User: The target is thymidylate kinase from Bacillales: MIILVLEGLDKCGKHSQTKLLTTRLKQNDYLTLKSEFHDYSSPTGELIMKWLTGKYKADQKVIEFIMSADKQAKQLWFEQLEKQLDYLVLDRYTLSQYVYAKANGIDPNWTEQLQKYMRKPDLNIIIDIPAQVSMNRKGKHNDGNNDKYESDYEMLTRVRDNYLSYADSHKNECIVLNGLKTIEEVHEDIWNKLLELGVVENRK

The starting nanobody, numbered sequentially, is: QVQLQESGGGLVQAGGSLRLSCAASGSISSFRSMGWYRQAPGKQREFVAISEGVRLWYAGSVKGRFTISRDNAKNTVYLQMNSLEPEDTAVYYCNVDHRGKLYWGQGTQVTVSA

Predicted complex (target, then binder):
């Protein structure tokens, strides 16, 4: 089984690209499943959702443990899938936690240890967009509170830089694509890059 | 530390064109991006366009009518605004990203009369 992971800032198109890639793999007669992190219907995923919506307050290290626990809870399921699928396509996985935790001041070595027993992704597909575009697509505006807008921009820029820096130091684990294109153009760029790398084949 | 100066605003009839300029001072070779926002009276400041390297992105409301470009030798970004409508009336602000921080100009007024 090959695990392909869609990564990037919010509103970079990961959800649409996960669907398109999964559909095209199935059309090419590959046994393929899509999934996403986090599993908000699980006990750990419910805690993450409460934290995201402000209904649960904890220090950042507690949140990192819960995020890691949510991913670790899927590892037996991945072991079952390993012999049944050609591809598993994920909307976010281990790299997401790494880049966001680092941007929050968490030691990246600690995050790697938290994820030590997880099935490694075979390829991270990073869809790169500027932080201002991510913020605009999320409906975030400079509403006269410049400090909040600037702080959010700086946080997202650190996350983006962590994605790009990781990709540059792990070229055999990542590809980086321009997300400032149409959904269809980004999909074709992904597919063509996967063909070039020998990760997929055209059977149709 | 980065200072930005917009120019080229003014009054124009609907269907007309304007070209805005934004000149940067200071350490200019390191800007990650240059962009345009606008703010109409009583509304939030909204995104218009961004240039990051060779990559361009436009708000849906201006796509096909507005064109962002830059002159690296002059450290100037331009916004060519064609087919202007009264709804484009706003103060237009440029910004730059310098070392992960945004810097803003003081704005230039664009008024589109019916």
């Amino acid at each position: 089984m090959i695990i392909l992971v869609l990564e990037g800032l919010d509103k970079c198109g990961k959800h649409s690209q996960t669907k398109l890639l999964t559909t095209r793999l199935k059309q090419n007669d590959y046994l393929t499943l899509k999934s996403e992190f986090h599993d908000y219907s699980s006990p750990t995923g419910e805690l993450i959702m409460k934290w995201l919506t402000g209904k649960y307050k904890a220090d950042q290290k507690v949140i990192e443990f819960i995020m890691s626990a949510d991913k670790q809870a899927k590892q037996l399921w991945f072991e079952q899938l390993e012999k049944q699928l050609d591809y598993l396509v994920l909307d976010r996985y281990t790299l997401s936690q790494y880049v966001y935790a680092k941007a929050n001041g968490i030691d990246p070595n600690w995050t790697e240890q938290l994820q030590k027993y997880m099935r490694k992704p075979d390829l991270n597909i990073i869809i790169d967009i500027p932080a201002q575009v991510s913020m605009n697509r999320k409906g975030k505006h400079n509403d006269g509170n410049n400090d909040k807008y600037e702080s959010d921009y700086e946080m997202l820029t650190r996350v983006r830089d962590n994605y790009l820096s990781y990709a540059d130091s792990h070229k055999n684990e990542c590809i980086v694509l321009n997300g400032l294109k149409t959904i269809e153009e980004v999909h074709e760029d992904i597919w063509n890059k996967l063909l070039e790398l020998g990760v997929v084949e055209n059977r149709k | 530390q980065v200072q930005l100066q917009e120019s080229g605003g003014g009054l124009v009839q609907a269907g007309g064109s304007l070209r805005l300029s934004c000149a940067a001072s200071g350490s200019i070779s390191s800007f990650r991006s240059m962009g345009w926002y606008r703010q109409a009276p009583g509304k939030q400041r909204e995104f218009v366009a961004i240039s990051e390297g060779v990559r361009l992105w436009y708000a849906g409301s201006v796509k096909g009518r507005f064109t962002i470009s830059r002159d690296n030798a002059k450290n100037t970004v331009y916004l060519q605004m064609n087919s202007l409508e009264p709804e484009d009336t706003a103060v237009y602000y440029c910004n730059v990203d310098h070392r992960g921080k945004l810097y803003w100009g003081q704005g230039t007024q664009v008024t589109v009369s019916a």

Nothing here has been measured: all structures and effects on binding are a model's predictions.

What do L56V in CDR2 and L102F in CDR3 do?

Advisor: This variant is predicted to bind more weakly. Position 56 has no stable contact either way. F102 still lies against the target's Q132 and Y153 but trades E150 for Y149. The binder's Y37 and N95 lose hydrogen bonds to Q132 while S33 gains one, so the larger ring may disturb its neighbours.

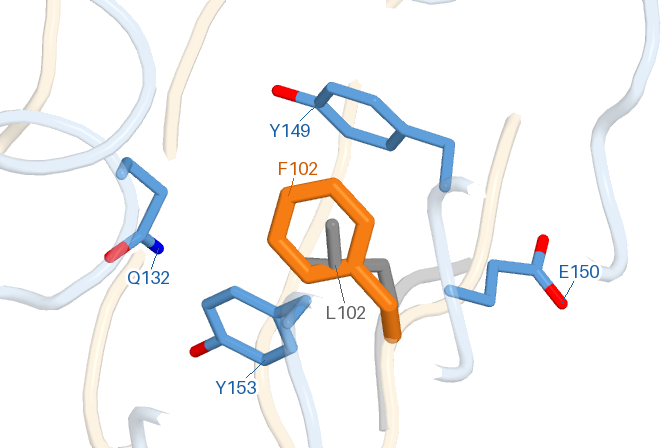
L102F beside Q132, Y149, E150 and Y153, with the old side chain gray, the new one orange and target residues blue. These views use one predicted model apiece and draw its polar contacts as dashes; some don't hold up in repeat predictions, and the text doesn't count them.

User: What about R32Y in CDR1 with L56Y?

Advisor: Predicted binding is weaker than for the parent sequence, still the starting design. R32 forms a salt bridge with the target's D161, despite the like charge of R160 nearby. Neutral Y32 holds no contact, and Y56 only grazes the target's L180. The lost charge pair is a likely cause.

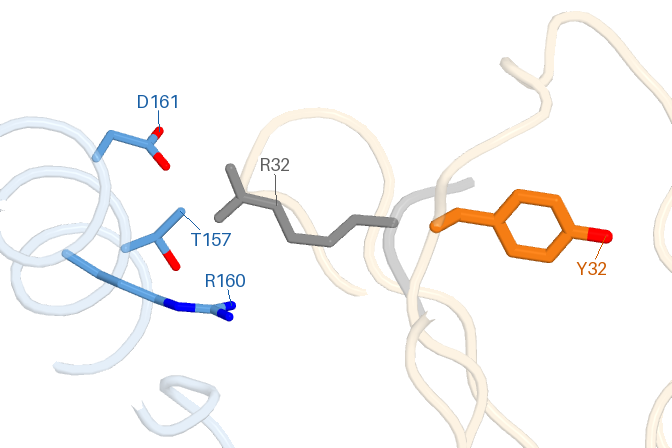
R32Y with the target's T157, R160 and D161.

User: And S33T in CDR1, E52R in CDR2 and L102F?

Advisor: They are predicted to weaken binding greatly, and no reliable complex emerges. In the parent sequence, E52 touches the target's P130 and forms a salt bridge with R160. Arginine would put positive against positive there, though the other replacements may contribute.

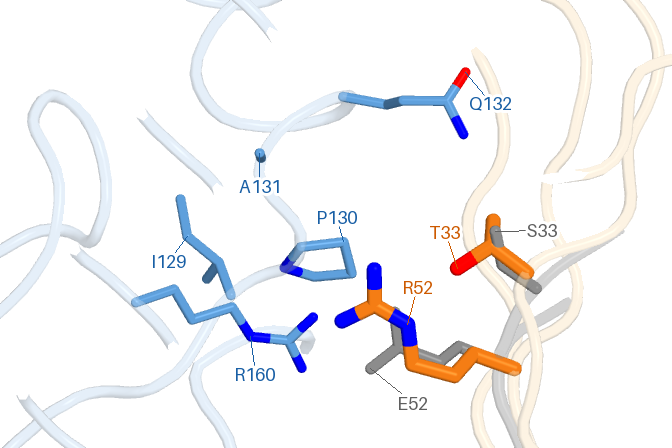
E52R and S33T laid onto the parent's pose, near the target's P130, Q132 and R160.

User: How does R32Y fare with L56W?

Advisor: This pair is also predicted to bind more weakly. The salt bridge to the target's D161 disappears again, and W56 merely brushes L180. The binder's R55 also loses its hydrogen bond to the target's N178. Neither aromatic at 56 appears to compensate for R32Y.

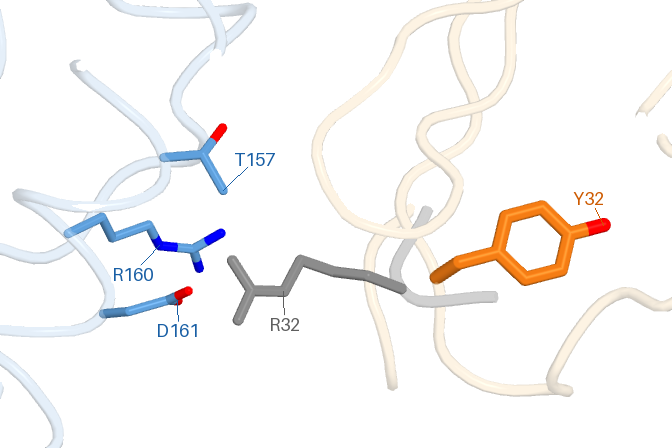
R32Y near the target's T157, R160 and D161.

User: What happens with R55K in CDR2 and L102Y?

Advisor: The variant is predicted to bind far more weakly, with no dependable placement on the target. R55 normally pairs with the target's D128, hydrogen bonds to N178 and touches L180. Lysine keeps the charge with less reach, while tyrosine adds bulk at 102. This variant cannot separate their effects.

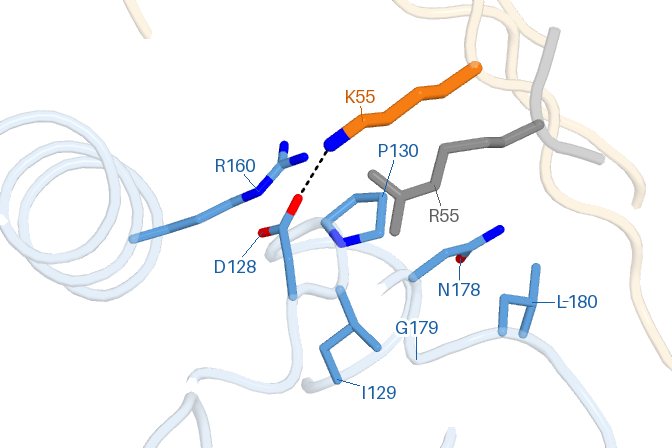
R55K among target residues including D128, N178 and L180.

User: What about R32K with W57Y in CDR2?

Advisor: Predicted binding is about unchanged, so the parent sequence stays. K32 preserves the salt bridge to the target's D161. Y57 covers the target's V133, R137 and L180 as tryptophan does, and adds a hydrogen bond to R137. Both replacements seem to conserve the useful chemistry.

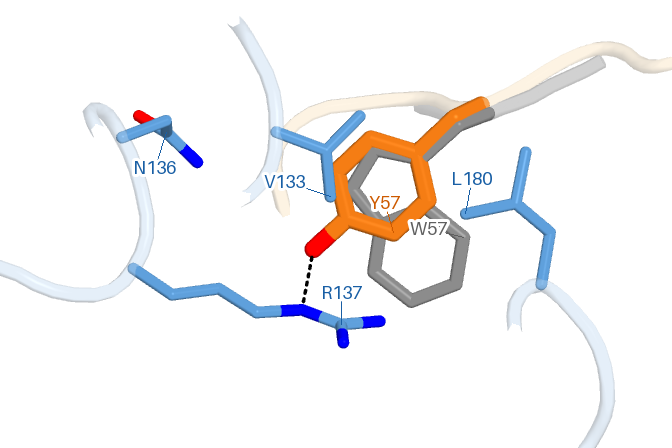
W57Y against the target's V133, N136, R137 and L180.

User: And E52V, with G100R and L102N in CDR3?

Advisor: Much weaker binding is predicted, and the complex is too uncertain to read. Valine cannot keep E52's salt bridge to the target's R160, asparagine makes a hydrophobic contact polar, and arginine adds bulk where glycine skims the target's Y153, E154 and T157. Any of these could matter.

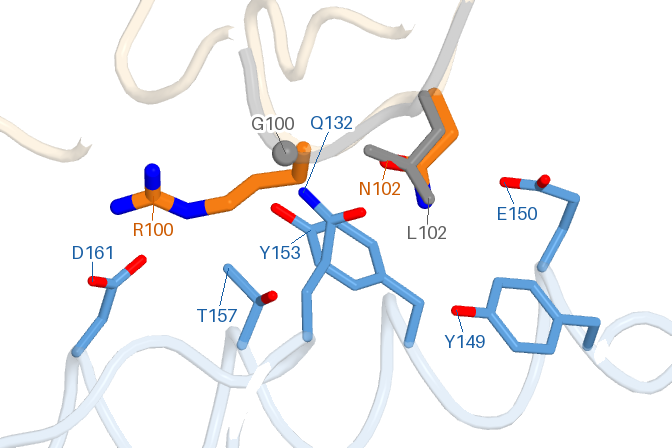
G100R and L102N laid onto the parent's pose, near the target's Q132, Y153 and T157.

User: What do R55K, W57Y and, in CDR3, H98L do together?

Advisor: This variant is predicted to bind more tightly and becomes the parent sequence. K55 keeps the salt bridge to the target's D128, giving up the N178 hydrogen bond but escaping the like charge of R160. Y57 again hydrogen bonds to R137, and the binder's S33 gains a bond to Q132. Position 98 has no lasting contact before or after. No single replacement can take the credit, but K55's tolerance here casts suspicion on L102Y in their earlier pairing.

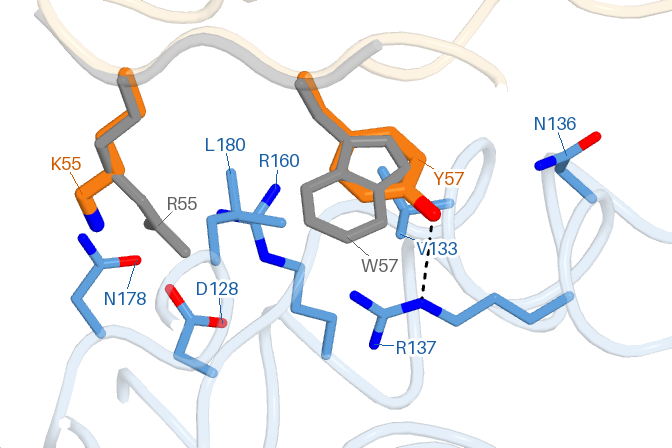
R55K and W57Y with target residues including D128, R137, N178 and L180.

User: From there, what about R32S, E52D and Y57V?

Advisor: The prediction is for far weaker binding, without a trustworthy pose. Each side chain shrinks: serine cannot form a salt bridge with the target's D161, aspartate may fall short of R160, and valine lacks the ring that covers V133, R137 and L180.

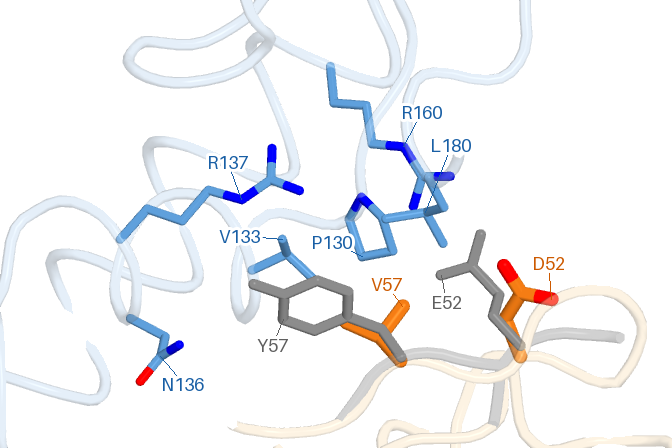
Y57V and E52D laid onto the parent's pose, near the target's V133, R137, R160 and L180.

User: And R32N, Y57Q and L102K?

Advisor: These too are predicted to bind far more weakly, and the binder cannot be placed with confidence. The charge facing the target's D161 goes, as does the ring at 57, while a charge replaces the leucine beside the target's Y153. Polar chains probably substitute poorly for those packing residues.

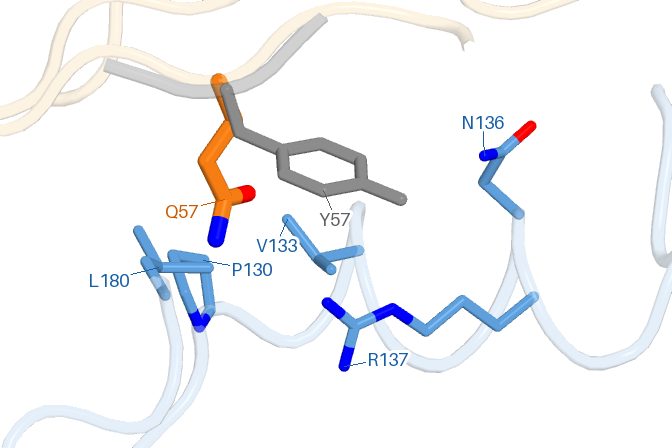
Y57Q laid onto the parent's pose, near the target's V133, R137 and L180.

User: How about S33T with L56V?

Advisor: Tighter binding is predicted, making this the new parent sequence. T33 keeps serine's hydrogen bond to the target's Q132, and V56, like leucine, only brushes L180. The binder's F47 now meets Q132, and L102 and W104 meet Y149, although Y37 and N95 lose their bonds to Q132. The gain may come from this closer packing. Both replacements appeared earlier in unfavorable variants containing L102F, so their partners seem to matter.

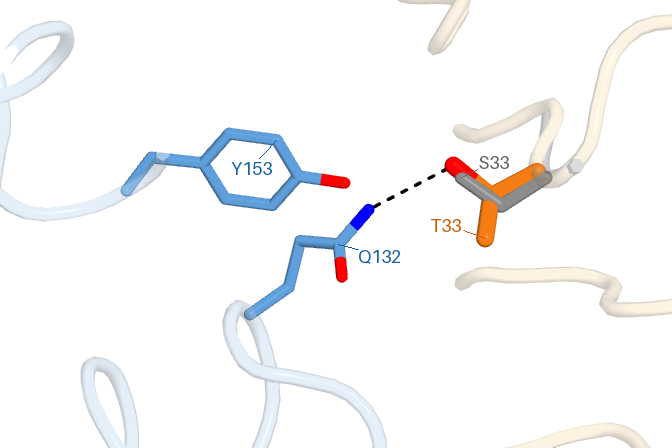
S33T beside the target's Q132 and Y153.

User: What about T33S, with N95A and G100K in CDR3?

Advisor: Binding is predicted to stay about the same, and the parent sequence is kept. S33 still hydrogen bonds to the target's Q132, and position 95 has no regular contact either way. K100 reaches the target's T157 and forms a salt bridge with D161, yet the combination brings no net gain.

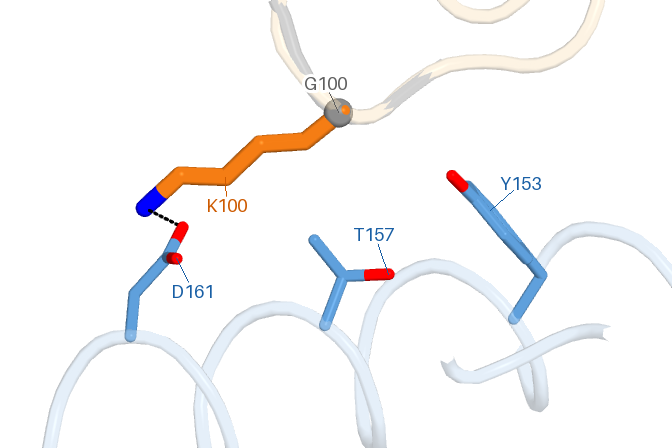
G100K with the target's Y153, T157 and D161.

User: And T33L with V54E in CDR2?

Advisor: The pair is predicted to bind more weakly. L33 touches the target's P130 but has no hydroxyl for Q132, and E54 makes no stable contact. The binder's R45 loses its backbone hydrogen bond with the target's N142, and L102 and W104 leave Y149, suggesting a wider shift.

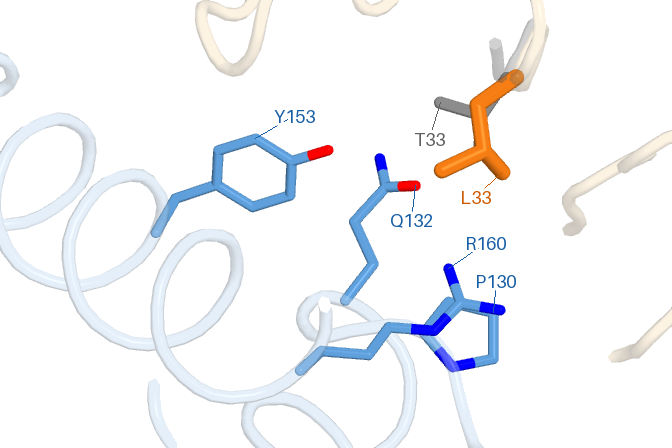
T33L near the target's P130, Q132, Y153 and R160.

User: What do V56K, L98V and G100H do?

Advisor: They are predicted to weaken binding. H100 touches the target's T157 and hydrogen bonds to D161, while K56 still only skims L180 and V98 stays clear. However, the binder's F47 loses Q132, and L102 and W104 lose Y149, which may outweigh the new bond.

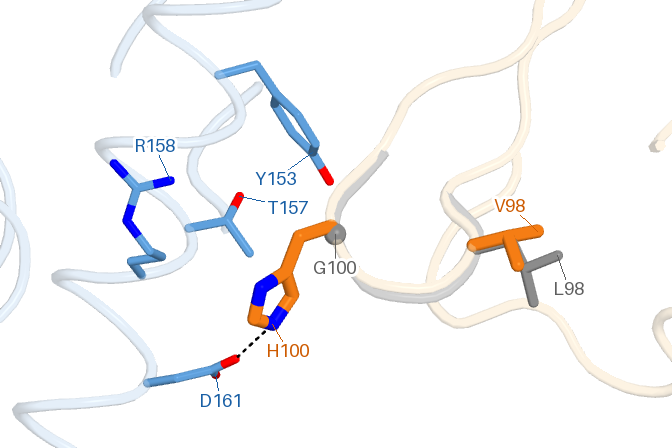
G100H and L98V near the target's Y153, T157, R158 and D161.

User: What about R32G, V56Y and, in CDR3, D97L?

Advisor: Predicted binding is far weaker, and no convincing complex forms. Glycine removes the salt bridge to the target's D161, and leucine cannot supply D97's hydrogen bond to the target's Y153. Those losses are likelier culprits than the peripheral V56Y.

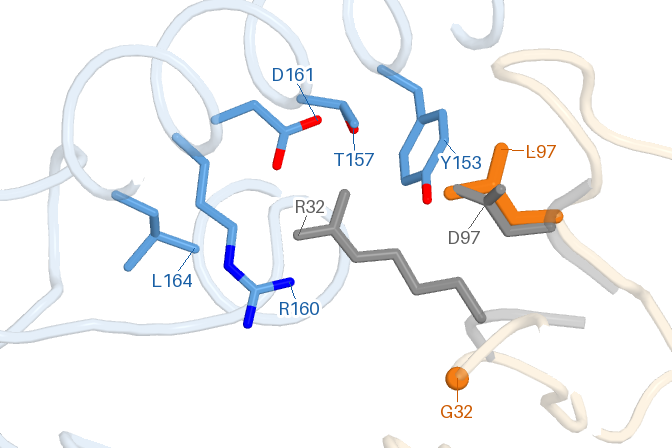
D97L and R32G laid onto the parent's pose, near the target's Y153, R160 and D161.

User: And R32L, D97N and G100A?

Advisor: The variant is predicted to bind much more weakly. N97 retains the hydrogen bond and packing with the target's Y153, and A100 touches T157. But L32 offers nothing to D161, and the binder's T33 loses its bond to Q132. The lost CDR1 interactions may be responsible, as may the missing charge at 97.

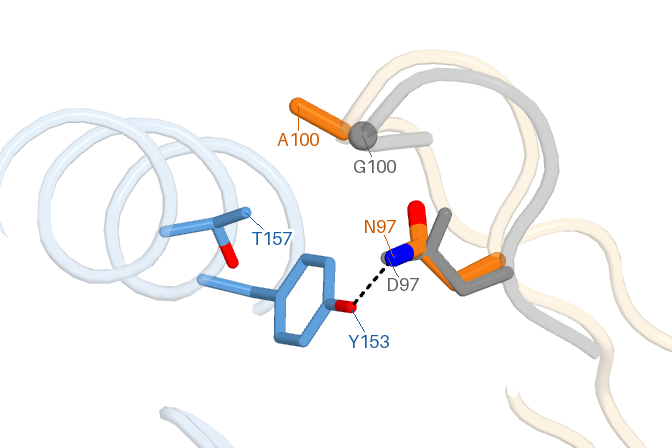
D97N and G100A beside the target's Y153 and T157.

User: How do K55I and D97Q fare?

Advisor: Far weaker binding is predicted. K55, which in this parent sequence rests against the target's N178 and L180, gives way to an isoleucine touching only L180. Q97 keeps its bond to Y153. The hydrogen bond to Q132 passes from the binder's T33 to Y37, and W104 leaves Y149. These modest changes do not fully explain so large a drop.

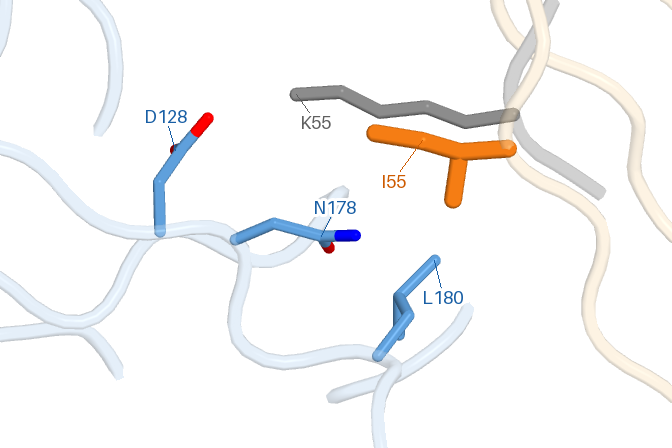
K55I near the target's D128, N178 and L180.

User: What about K55F, Y57D and L102Y?

Advisor: This combination is predicted to bind far more weakly. F55 keeps the target's N178 and L180, but D57 hardly reaches V133 and R137, losing the ring's packing and hydrogen bond. Y102 trades the target's Y149 for Q132. Even opposite a positive R137, aspartate seems a poor substitute for an aromatic.

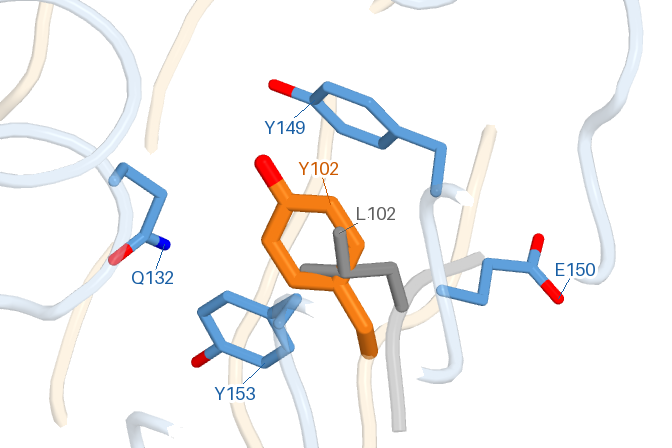
L102Y among the target's Q132, Y149, E150 and Y153.

User: Which design is best overall?

Advisor: The one carrying S33T, R55K, L56V, W57Y and H98L. It is predicted to bind far more tightly than the start, with a confidently modelled interface.

Its sequence is: QVQLQESGGGLVQAGGSLRLSCAASGSISSFRTMGWYRQAPGKQREFVAISEGVKVYYAGSVKGRFTISRDNAKNTVYLQMNSLEPEDTAVYYCNVDLRGKLYWGQGTQVTVSA

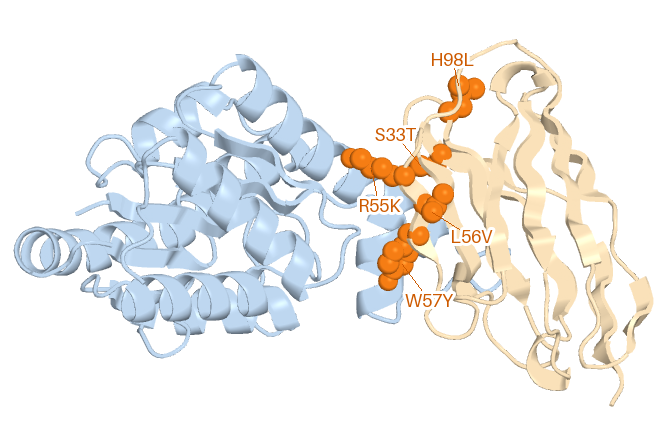
The final complex, with the target pale blue, the binder pale orange and side chains that differ from the start as orange spheres.

User: What does this target want from a binder?

Advisor: The predictions favor complementary charges at the target's R160 and D161: glutamate at binder position 52, and arginine or lysine at 32. They favor a small hydroxyl side chain at 33 for Q132, lysine at 55 beside N178 and L180, and an aromatic at 57 over V133, R137 and L180, where tyrosine adds a hydrogen bond.

Around the target's Y149 and Y153, they favor the binder's D97 and L102, supported by framework Y37 and W104. Framework F47 and R45 extend the interface to the target's N136 and N142.

The changes to avoid are neutral residues at 32, leucine at 33, hydrophobic residues at 55, non-aromatics at 57, and replacing E52, D97 or L102. New contacts from 100 bring no predicted gain. Because replacements always come in groups here, these preferences are inferences from recurring patterns, and some rest on few variants.